# Antibody substitutions against a Rhodobacterales DUF4388 protein

The starting design is an antibody Fv modelled across two loops and the neighboring strands of a DUF4388 domain-containing protein from Rhodobacterales. Every structure and outcome here comes from computation, not measurement.

Target sequence: MPVDLFDDQTAGLESPPTRIFEITPDDGTDLPFVTRALNAATSGEVRITTLGGDTATLYVAAGAVIPIRASRVWATGTVASGLRGLL

Starting design: VH: QVQLQQSGPRLVRPSQTLSLTCAISGDSVSNRYAFWSWIRQSPSRGLEWLGRTRLTSEWQNYYAVSVKSRITVNPDTSRNQFTLQLNSVTPEDTALYYCARSGDDSGAGTGFGYWGQGTLVTVSS VL: QSALTQPASVSGSPGQSITISCTGTSSDVSNLENVSWYQQHPDKAPKVLLYDVSKRPSGVSSRFSGSKSGNTASLTISGLQAEDQADYHCSSFNSGSTAVFGGGTKLTVL

Predicted structure:
């Protein structure tokens, strides 16, 4: 286990993510965690619901990290693939 | 305008495989915004969604728990169609079968905006 | 054994408003974020009236409206007309991106 030189600091919303999970877009269920950011393997639209309650489509370029507090990623309206949530 | 035309046999014997085809005009089965579903209707169970397929970087299939062990939905890009295969049928699979398209293309969001005409399939000896 | 419960029948007179309910289990509250409604006349395929709770496709009359409260979605038909006599179905997505339909409601226009 590498040494963490920052393990005595409290993480905030702007901190580098320390956790990642795969996202399976799903019209019927919220994500297991509200994200701090999204990442995708392929470019395209991603339809999400945010923690603030907005449901809309955003474009994610392949490999980009988009800071957003997403609570759901919808199958309908999402054409990007290889989606990840960063925490 | 999107149109869905169904074809396939109307009588299937028990234990055999029910196979139906849905031909698409006015859209592509490879449309990455579209979902291609099979839905059936019977007096005892009403409308019952069976499964769907869709393309992102690869074909993804989604199936109802009740039929998951017996169903396959296959796209056919060369013929611009998709098929239903339901294995090991019993008389309880007798129903009016529909194909349908959903997906956000022109305001029909998650809803099934386009339906085939329906194919009544009877399962009996 | 639908996961969505609808009344078996409702009736109303021309010009009245009627409401058809679609109730999920409390464990499936998120299923109702994407409810859609379908009208089906005899011997015809269903036709979408509403999607995503309250959105109306182009060409569907504004007399059809939808709402959601808790685990119950509602279809309201105002200014009831004879041609509204049909079966009405609700649908929603469960987890795993699977869809379910309600048992259907027969609307009789008196």
């Amino acid at each position: 286990m590498p040494v963490d030189l920052f393990d005595d600091q409290t993480a905030g919303l702007e901190s580098p993510p320390t956790r990642i999970f795969e996202i399976t877009p799903d019209d019927g269920t919220d994500l297991p965690f509200v994200t701090r950011a999204l990442n995708a393997a392929t470019s395209g639209e991603v339809r999400i619901t945010t923690l603030g309650g907005d449901t809309a489509t955003l474009y994610v370029a392949a490999g980009a990290v988009i800071p957003i507090r997403a609570s759901r990623v919808w199958a309908t309206g999402t054409v990007a693939s290889g989606l990840r949530g960063l925490l | 305008q999107v149109q869905l035309q169904q074809s396939g046999p109307r009588l299937v014997r028990p234990s055999q495989t029910l196979s139906l085809t849905c031909a698409i005009s006015g859209d592509s089965v490879s449309n990455r915004y579209a979902f291609w579903s099979w839905i059936r209707q019977s007096p005892s169970r009403g409308l019952e969604w069976l499964g769907r397929t869709r393309l992102t970087s690869e074909w993804q299939n989604y199936y109802a728990v009740s039929v998951k062990s017996r169903i396959t939905v296959n796209p056919d890009t060369s013929r611009n169609q998709f098929t239903l295969q339901l294995n090991s049928v019993t008389p309880e699979d007798t129903a009016l079968y529909y194909c349908a398209r959903s997906g956000d293309d022109s305001g029909a969001g998650t809803g099934f905006g386009y339906w085939g005409q329906g194919t009544l399939v009877t399962v009996s000896s | 054994q639908s996961a969505l419960t609808q009344p078996a029948s409702v009736s109303g007179s021309p010009g009245q408003s009627i409401t058809i309910s679609c109730t999920g289990t409390s464990s499936d509250v998120s299923n109702l974020e994407n409810v859609s409604w379908y009208q089906q006349h005899p011997d015809k395929a269903p036709k979408v009236l509403l999607y995503d709770v309250s959105k109306r496709p182009s060409g569907v009359s504004s007399r059809f409206s939808g709402s959601k409260s808790g685990n119950t979605a509602s279809l309201t038909i105002s200014g009831l007309q004879a041609e509204d006599q049909a079966d009405y179905h609700c649908s929603s997505f469960n987890s795993g991106s699977t869809a379910v339909f309600g048992g259907g409601t027969k609307l009789t226009v008196l």

The prefixes H: and L: mark the antibody's heavy and light chains, each numbered sequentially. Unprefixed residues belong to the target.

The heavy chain covers the loop from W74 to S81, with H:F35 against A75 and T76 and H:R54 hydrogen-bonded to the backbone. The light chain meets the acidic loop around D26 and D27. On the strands, H:Y33 hydrogen-bonds to E45, and L:D52 forms a salt bridge with R47. Each round is compared with the template, meaning the best design so far.

## L:F93S

L:F93, in CDR-L3, rests against D27. What happens when serine replaces it?

The substitution is predicted to destabilize the complex. No reliable pose emerges, but losing the ring's broad packing surface is a plausible cause.

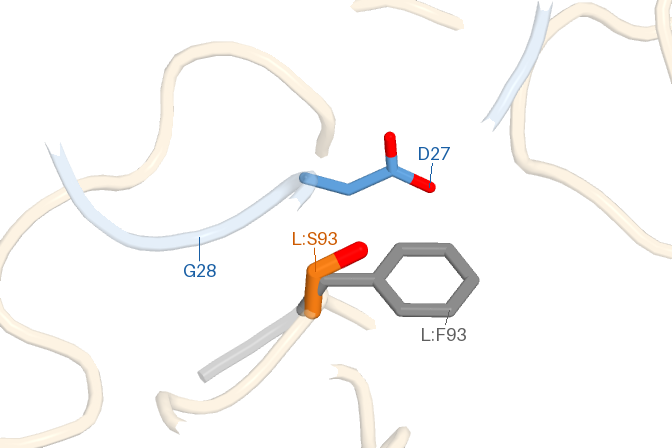
L:F93S near D27 and G28, with the old side chain gray, the new one orange and target residues blue. Only one of the repeated predictions is pictured each time, with dashes for its possible hydrogen bonds; some don't hold up in repeat predictions, and the text doesn't count them.

## L:N34L

In CDR-L1, L:N34 hydrogen-bonds to the D27 backbone and lies against W74. How does leucine fare here?

The calculation strongly disfavors it and leaves the pose uncertain. Leucine's branched, nonpolar tip may be too bulky for the space beside W74.

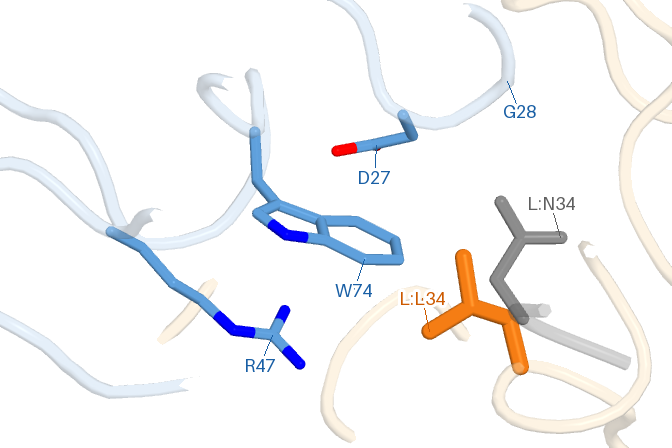
L:N34L among D27, G28, R47 and W74.

## H:D104E

H:D104, in CDR-H3, only grazes T76. What does lengthening it to glutamate do?

This is computed to be unfavorable. Carrying the negative charge farther out may be costly, although without a dependable pose the cause stays open.

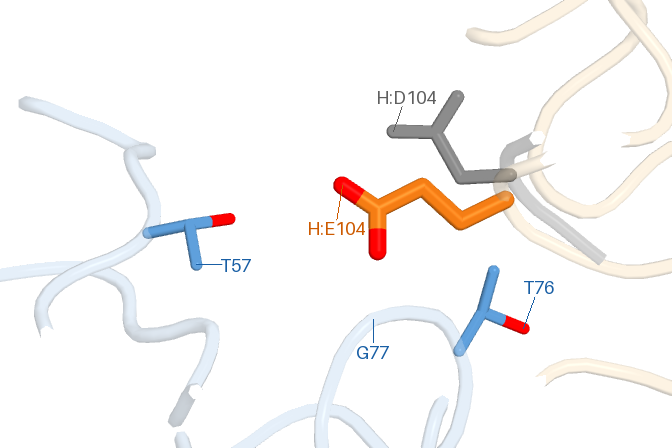
H:D104E with T57, T76 and G77.

## H:T56L/L:S97N

H:T56, in CDR-H2, brushes T78, V79 and S81, while the backbone of L:S97, in CDR-L3, hydrogen-bonds to D26. What follows when they become leucine and asparagine?

The pair is predicted to stabilize the complex, and both substitutions enter the template. H:L56 packs against V79 and S81, while L:N97 lies against D26 and hydrogen-bonds to the backbone of P25 and D27. Elsewhere, H:Y33 stops packing against E45, H:S57 loses its hydrogen bond to S81, and L:K55 no longer sits near the like-charged R47. Added packing, new hydrogen bonds and reduced repulsion could all contribute, so neither substitution earns sole credit.

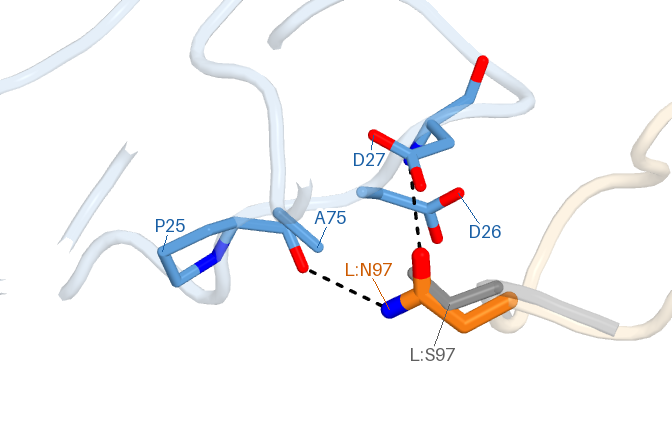
L:S97N with P25, D26, D27 and A75.

## L:N34A

L:N34 still contacts W74 and bonds to the D27 backbone. What if it shrinks to alanine?

The calculation favors this substitution, which is carried forward. L:A34 gives up the hydrogen bond but keeps touching W74, and L:E33 now packs against that ring too. Taken with the leucine result, this suggests that small size matters more here than the bond.

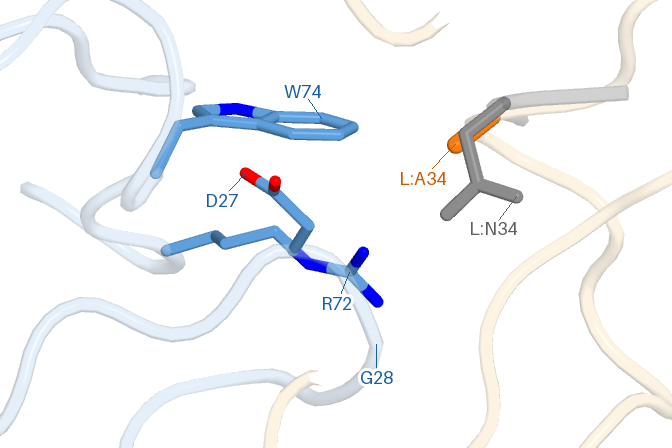
L:N34A among D27, G28, R72 and W74.

## H:F35I

The ring of H:F35, in CDR-H1, covers A75 and T76. How does isoleucine compare?

It is predicted to destabilize the complex severely, and no trustworthy pose results. A shorter, branched side chain probably cannot reproduce the ring's flat contact with the loop.

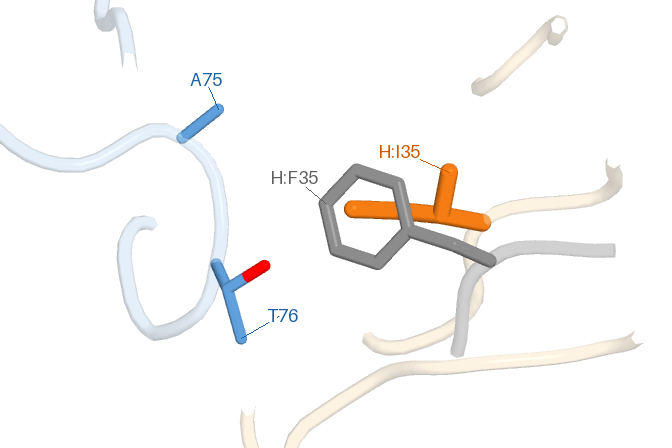
H:F35I beside A75 and T76.

## H:S57Y

H:S57, in CDR-H2, now makes only glancing contact with S81. Does tyrosine change anything?

Predicted stability is about the same, so the template keeps serine. Tyrosine also just skims S81, suggesting that its extra bulk stays outside the interface.

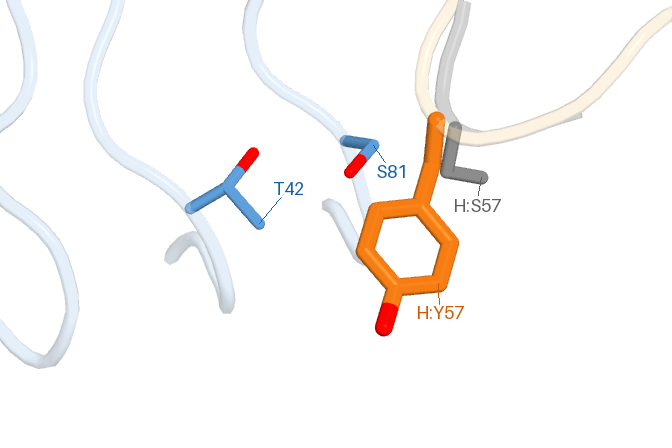
H:S57Y with T42 and S81.

## H:R54T/L:N94R

H:R54, in CDR-H2, hydrogen-bonds to the T78 backbone, and L:N94, in CDR-L3, lightly touches D26 and G28. What comes of replacing them with threonine and arginine, respectively?

Together they are computed to be unfavorable. H:T54 has no lasting target contact, and L:R94 still only grazes D26 and G28. The lost backbone bond is a likely cause, though this round cannot separate the two substitutions.

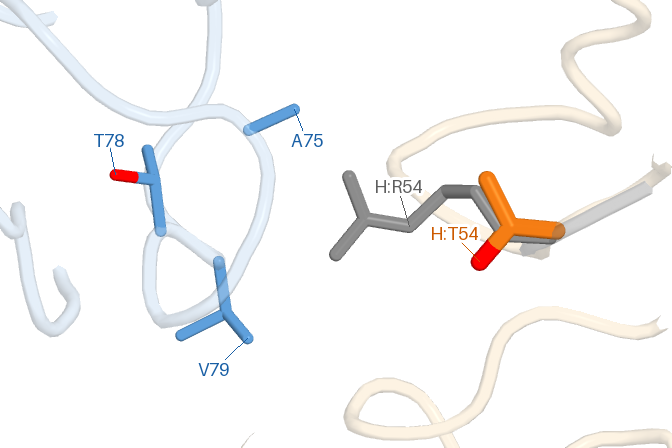
H:R54T near A75, T78 and V79.

## L:F93M

L:F93 lies against D27. How does methionine, also hydrophobic, perform in its place?

The calculation disfavors it heavily. Methionine still packs against D27, so the contacts alone do not explain the penalty. As serine is also disfavored, the site may prefer a rigid aromatic ring.

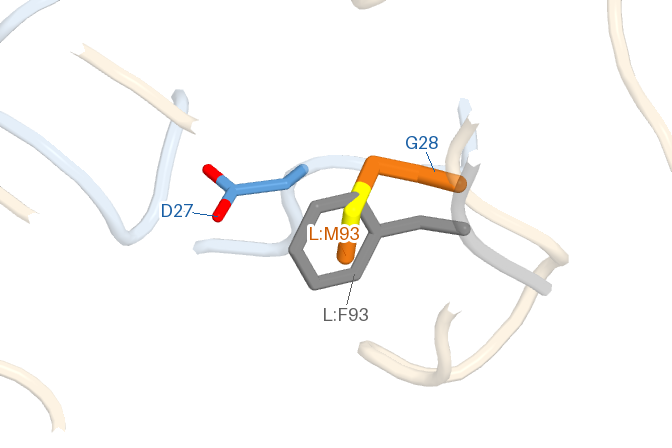
L:F93M beside D27 and G28.

## H:G109L/L:S95Q

H:G109, in CDR-H3, just reaches T76, while L:S95, in CDR-L3, sits against T29. What is the effect of enlarging them to leucine and glutamine?

The pair is computed to be highly unfavorable and yields no reliable pose. Leucine might crowd CDR-H3 or restrict a backbone shape that glycine allows, but either substitution could be responsible.

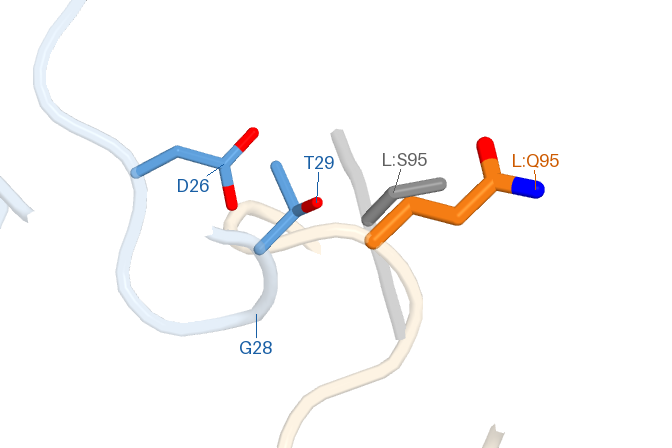
L:S95Q near D26, G28 and T29, with the variant laid onto the template's pose.

## H:D104I/H:T110I

Within CDR-H3, H:D104 now has no consistent target contact, and H:T110 rests on W74 and T76. What if both become isoleucine?

The calculation finds little difference, and the template stands. H:I104 packs against R47, T76 and G77, and H:I110 against D27, W74 and T76, while H:R32 loses its packing with V79. That loss, or the cost of covering charged residues with hydrocarbon, may offset the added contact.

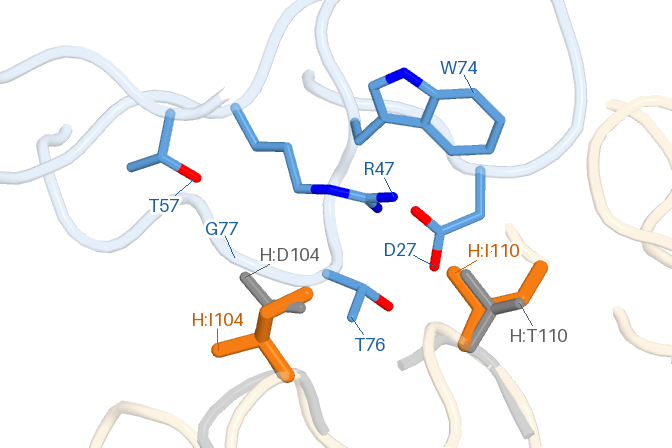
H:D104I/H:T110I with D27, R47, W74, T76 and G77.

## L:F93Y/L:N97H

L:F93 contacts D27. L:N97 hydrogen-bonds to the P25 and D27 backbone, and meets D26 through packing and a bond from its own backbone. How do tyrosine and histidine compare?

Computed stability is essentially unchanged, and neither is adopted. L:Y93 keeps the D27 contact, consistent with an aromatic preference. L:H97 packs against T24 and D26 without asparagine's hydrogen bonds, and L:G96 loses its bond to D26. New packing may compensate, or the two substitutions may offset each other.

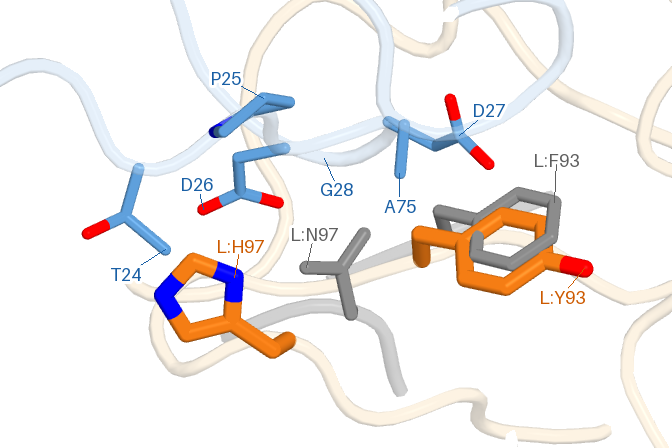
L:F93Y/L:N97H along T24, P25, D26, D27 and G28.

## H:R54L

H:R54 donates a hydrogen bond to the T78 backbone. What does leucine do in this position?

A large destabilization is predicted. The pose shifts: H:L54 packs against T76, H:R52 packs and hydrogen-bonds there too, and H:F35 reaches R47. Meanwhile H:R32 and H:Y33 lose their packing with V79, and H:Y33 its bond to E45. Arginine probably helps hold the heavy chain in register, which the new contacts seem unable to make up for.

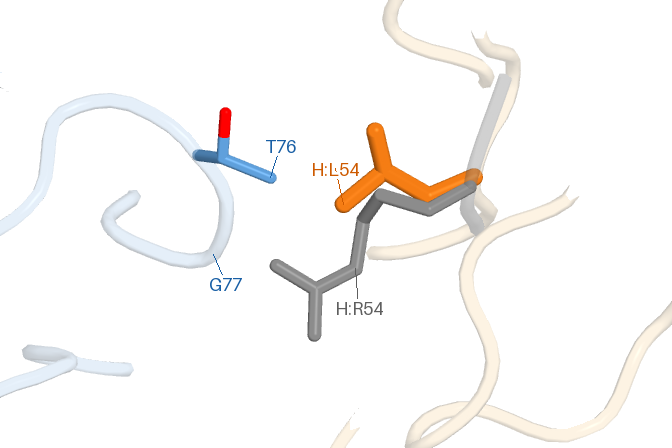
H:R54L near T76 and G77, with the old binder laid onto the new pose.

## L:S95K

L:S95 sits against T29. What happens with lysine there?

The substitution is computed to be favorable and joins the template. Lysine packs against the same residue, so contacts do not account for the gain. Its positive charge may complement the loop bearing D26, D27 and D30, although no salt bridge appears.

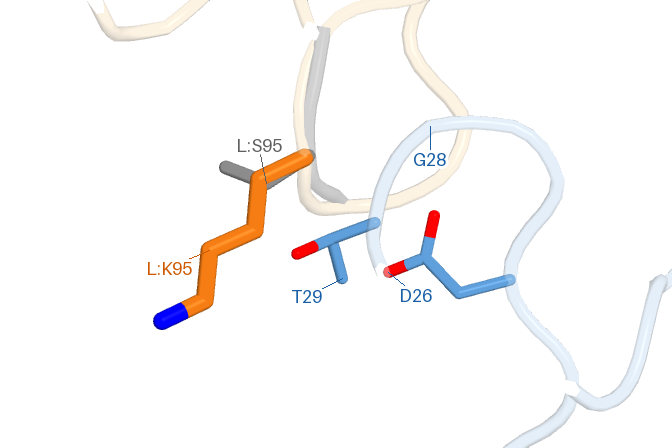
L:S95K with D26, G28 and T29.

## L:G96K

Next door, the backbone of L:G96 hydrogen-bonds to D26. How does lysine fare at this position?

It is strongly disfavored by the calculation. L:K96 makes no stable target contact, L:K95 loses its packing with T29, and the L:N97 backbone loses its bond to D26. Glycine likely permits a turn that positions both neighbors.

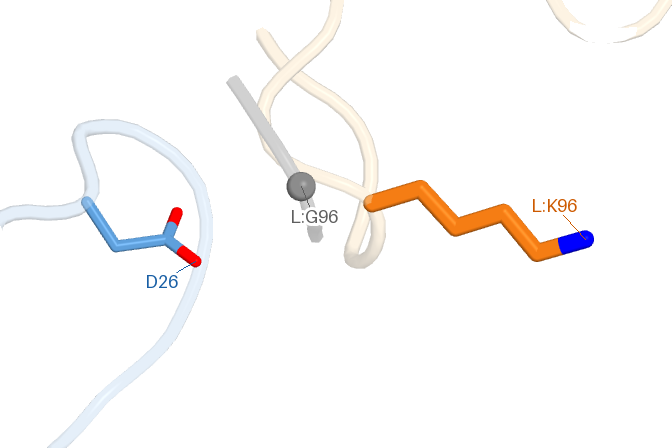
L:G96K beside D26.

## L:K95Q

L:K95 lies along T29. What if glutamine takes its place?

The change is predicted to destabilize the complex, so lysine stays. Glutamine preserves the T29 contact but is neutral, supporting the inference that charge underlies lysine's advantage.

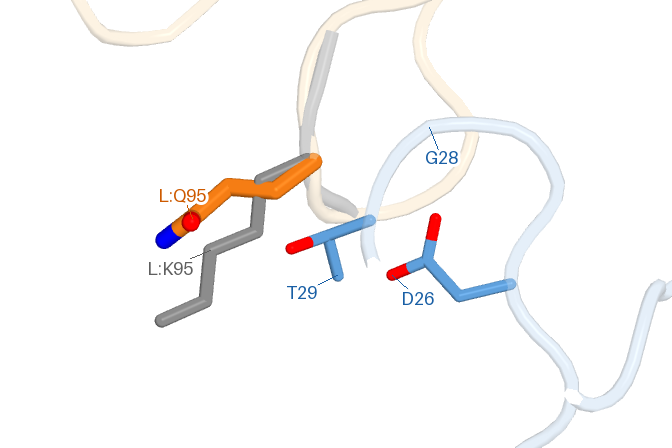
L:K95Q with D26, G28 and T29.

## H:R54Y

H:R54 still bonds to the T78 backbone. What results when tyrosine replaces it?

The outcome is computed to be very unfavorable. Tyrosine merely brushes A75 and makes no bond to T78. Alongside threonine and leucine, it suggests that this site needs arginine's flexible reach and hydrogen-bond donors.

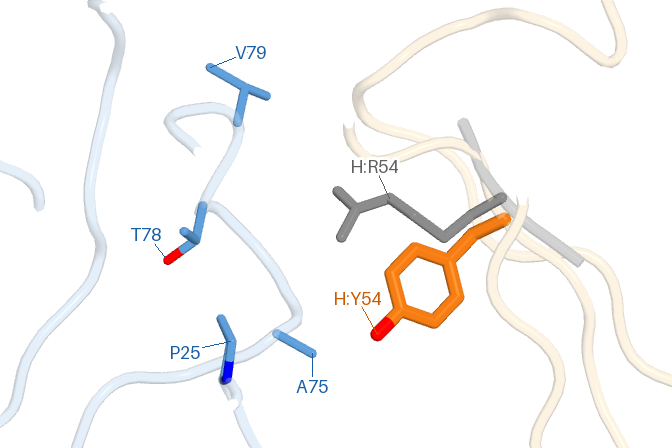
H:R54Y among P25, A75, T78 and V79.

## The design carrying H:T56L/L:N34A/L:S95K/L:S97N

The best design overall combines these four substitutions. The calculation favors it over the start by a wide margin, and its interface is predicted with confidence.

Final design: VH: QVQLQQSGPRLVRPSQTLSLTCAISGDSVSNRYAFWSWIRQSPSRGLEWLGRTRLLSEWQNYYAVSVKSRITVNPDTSRNQFTLQLNSVTPEDTALYYCARSGDDSGAGTGFGYWGQGTLVTVSS VL: QSALTQPASVSGSPGQSITISCTGTSSDVSNLEAVSWYQQHPDKAPKVLLYDVSKRPSGVSSRFSGSKSGNTASLTISGLQAEDQADYHCSSFNKGNTAVFGGGTKLTVL

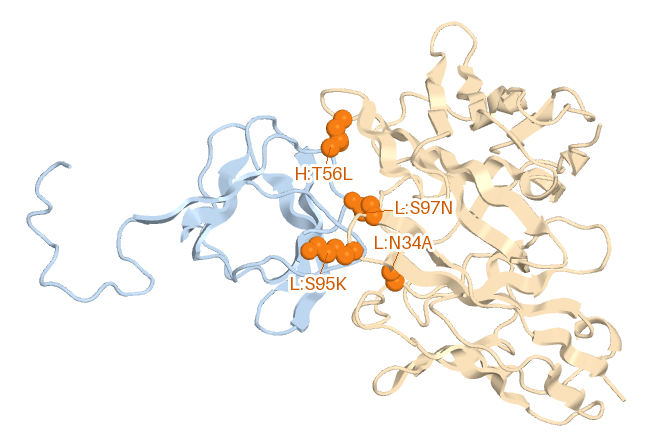
The whole final complex, with the target pale blue, the binder pale orange and side chains that differ from the start as orange spheres.

## What this target wants from a binder

Along the W74–S81 loop, the predictions favor an aromatic ring at H:35 over A75 and T76, and arginine at H:54 to reach the T78 backbone. A small residue at L:34 suits W74. On the strands, the favored design retains the H:Y33 hydrogen bond to E45 and the L:D52 salt bridge with R47.

At the acidic loop, they favor an aromatic residue at L:93 against D27, lysine at L:95 beside T29, and glycine at L:96 bonding to D26. Asparagine at L:97, which bonds to this loop's backbone, is favored jointly with leucine at H:56, which covers V79 and S81.

The predictions argue against replacing H:R54 or L:G96, removing the rings at H:35 and L:93, placing leucine at L:34, or extending H:D104 to glutamate. Extra bulk at H:57 and paired isoleucines in CDR-H3 bring no computed gain.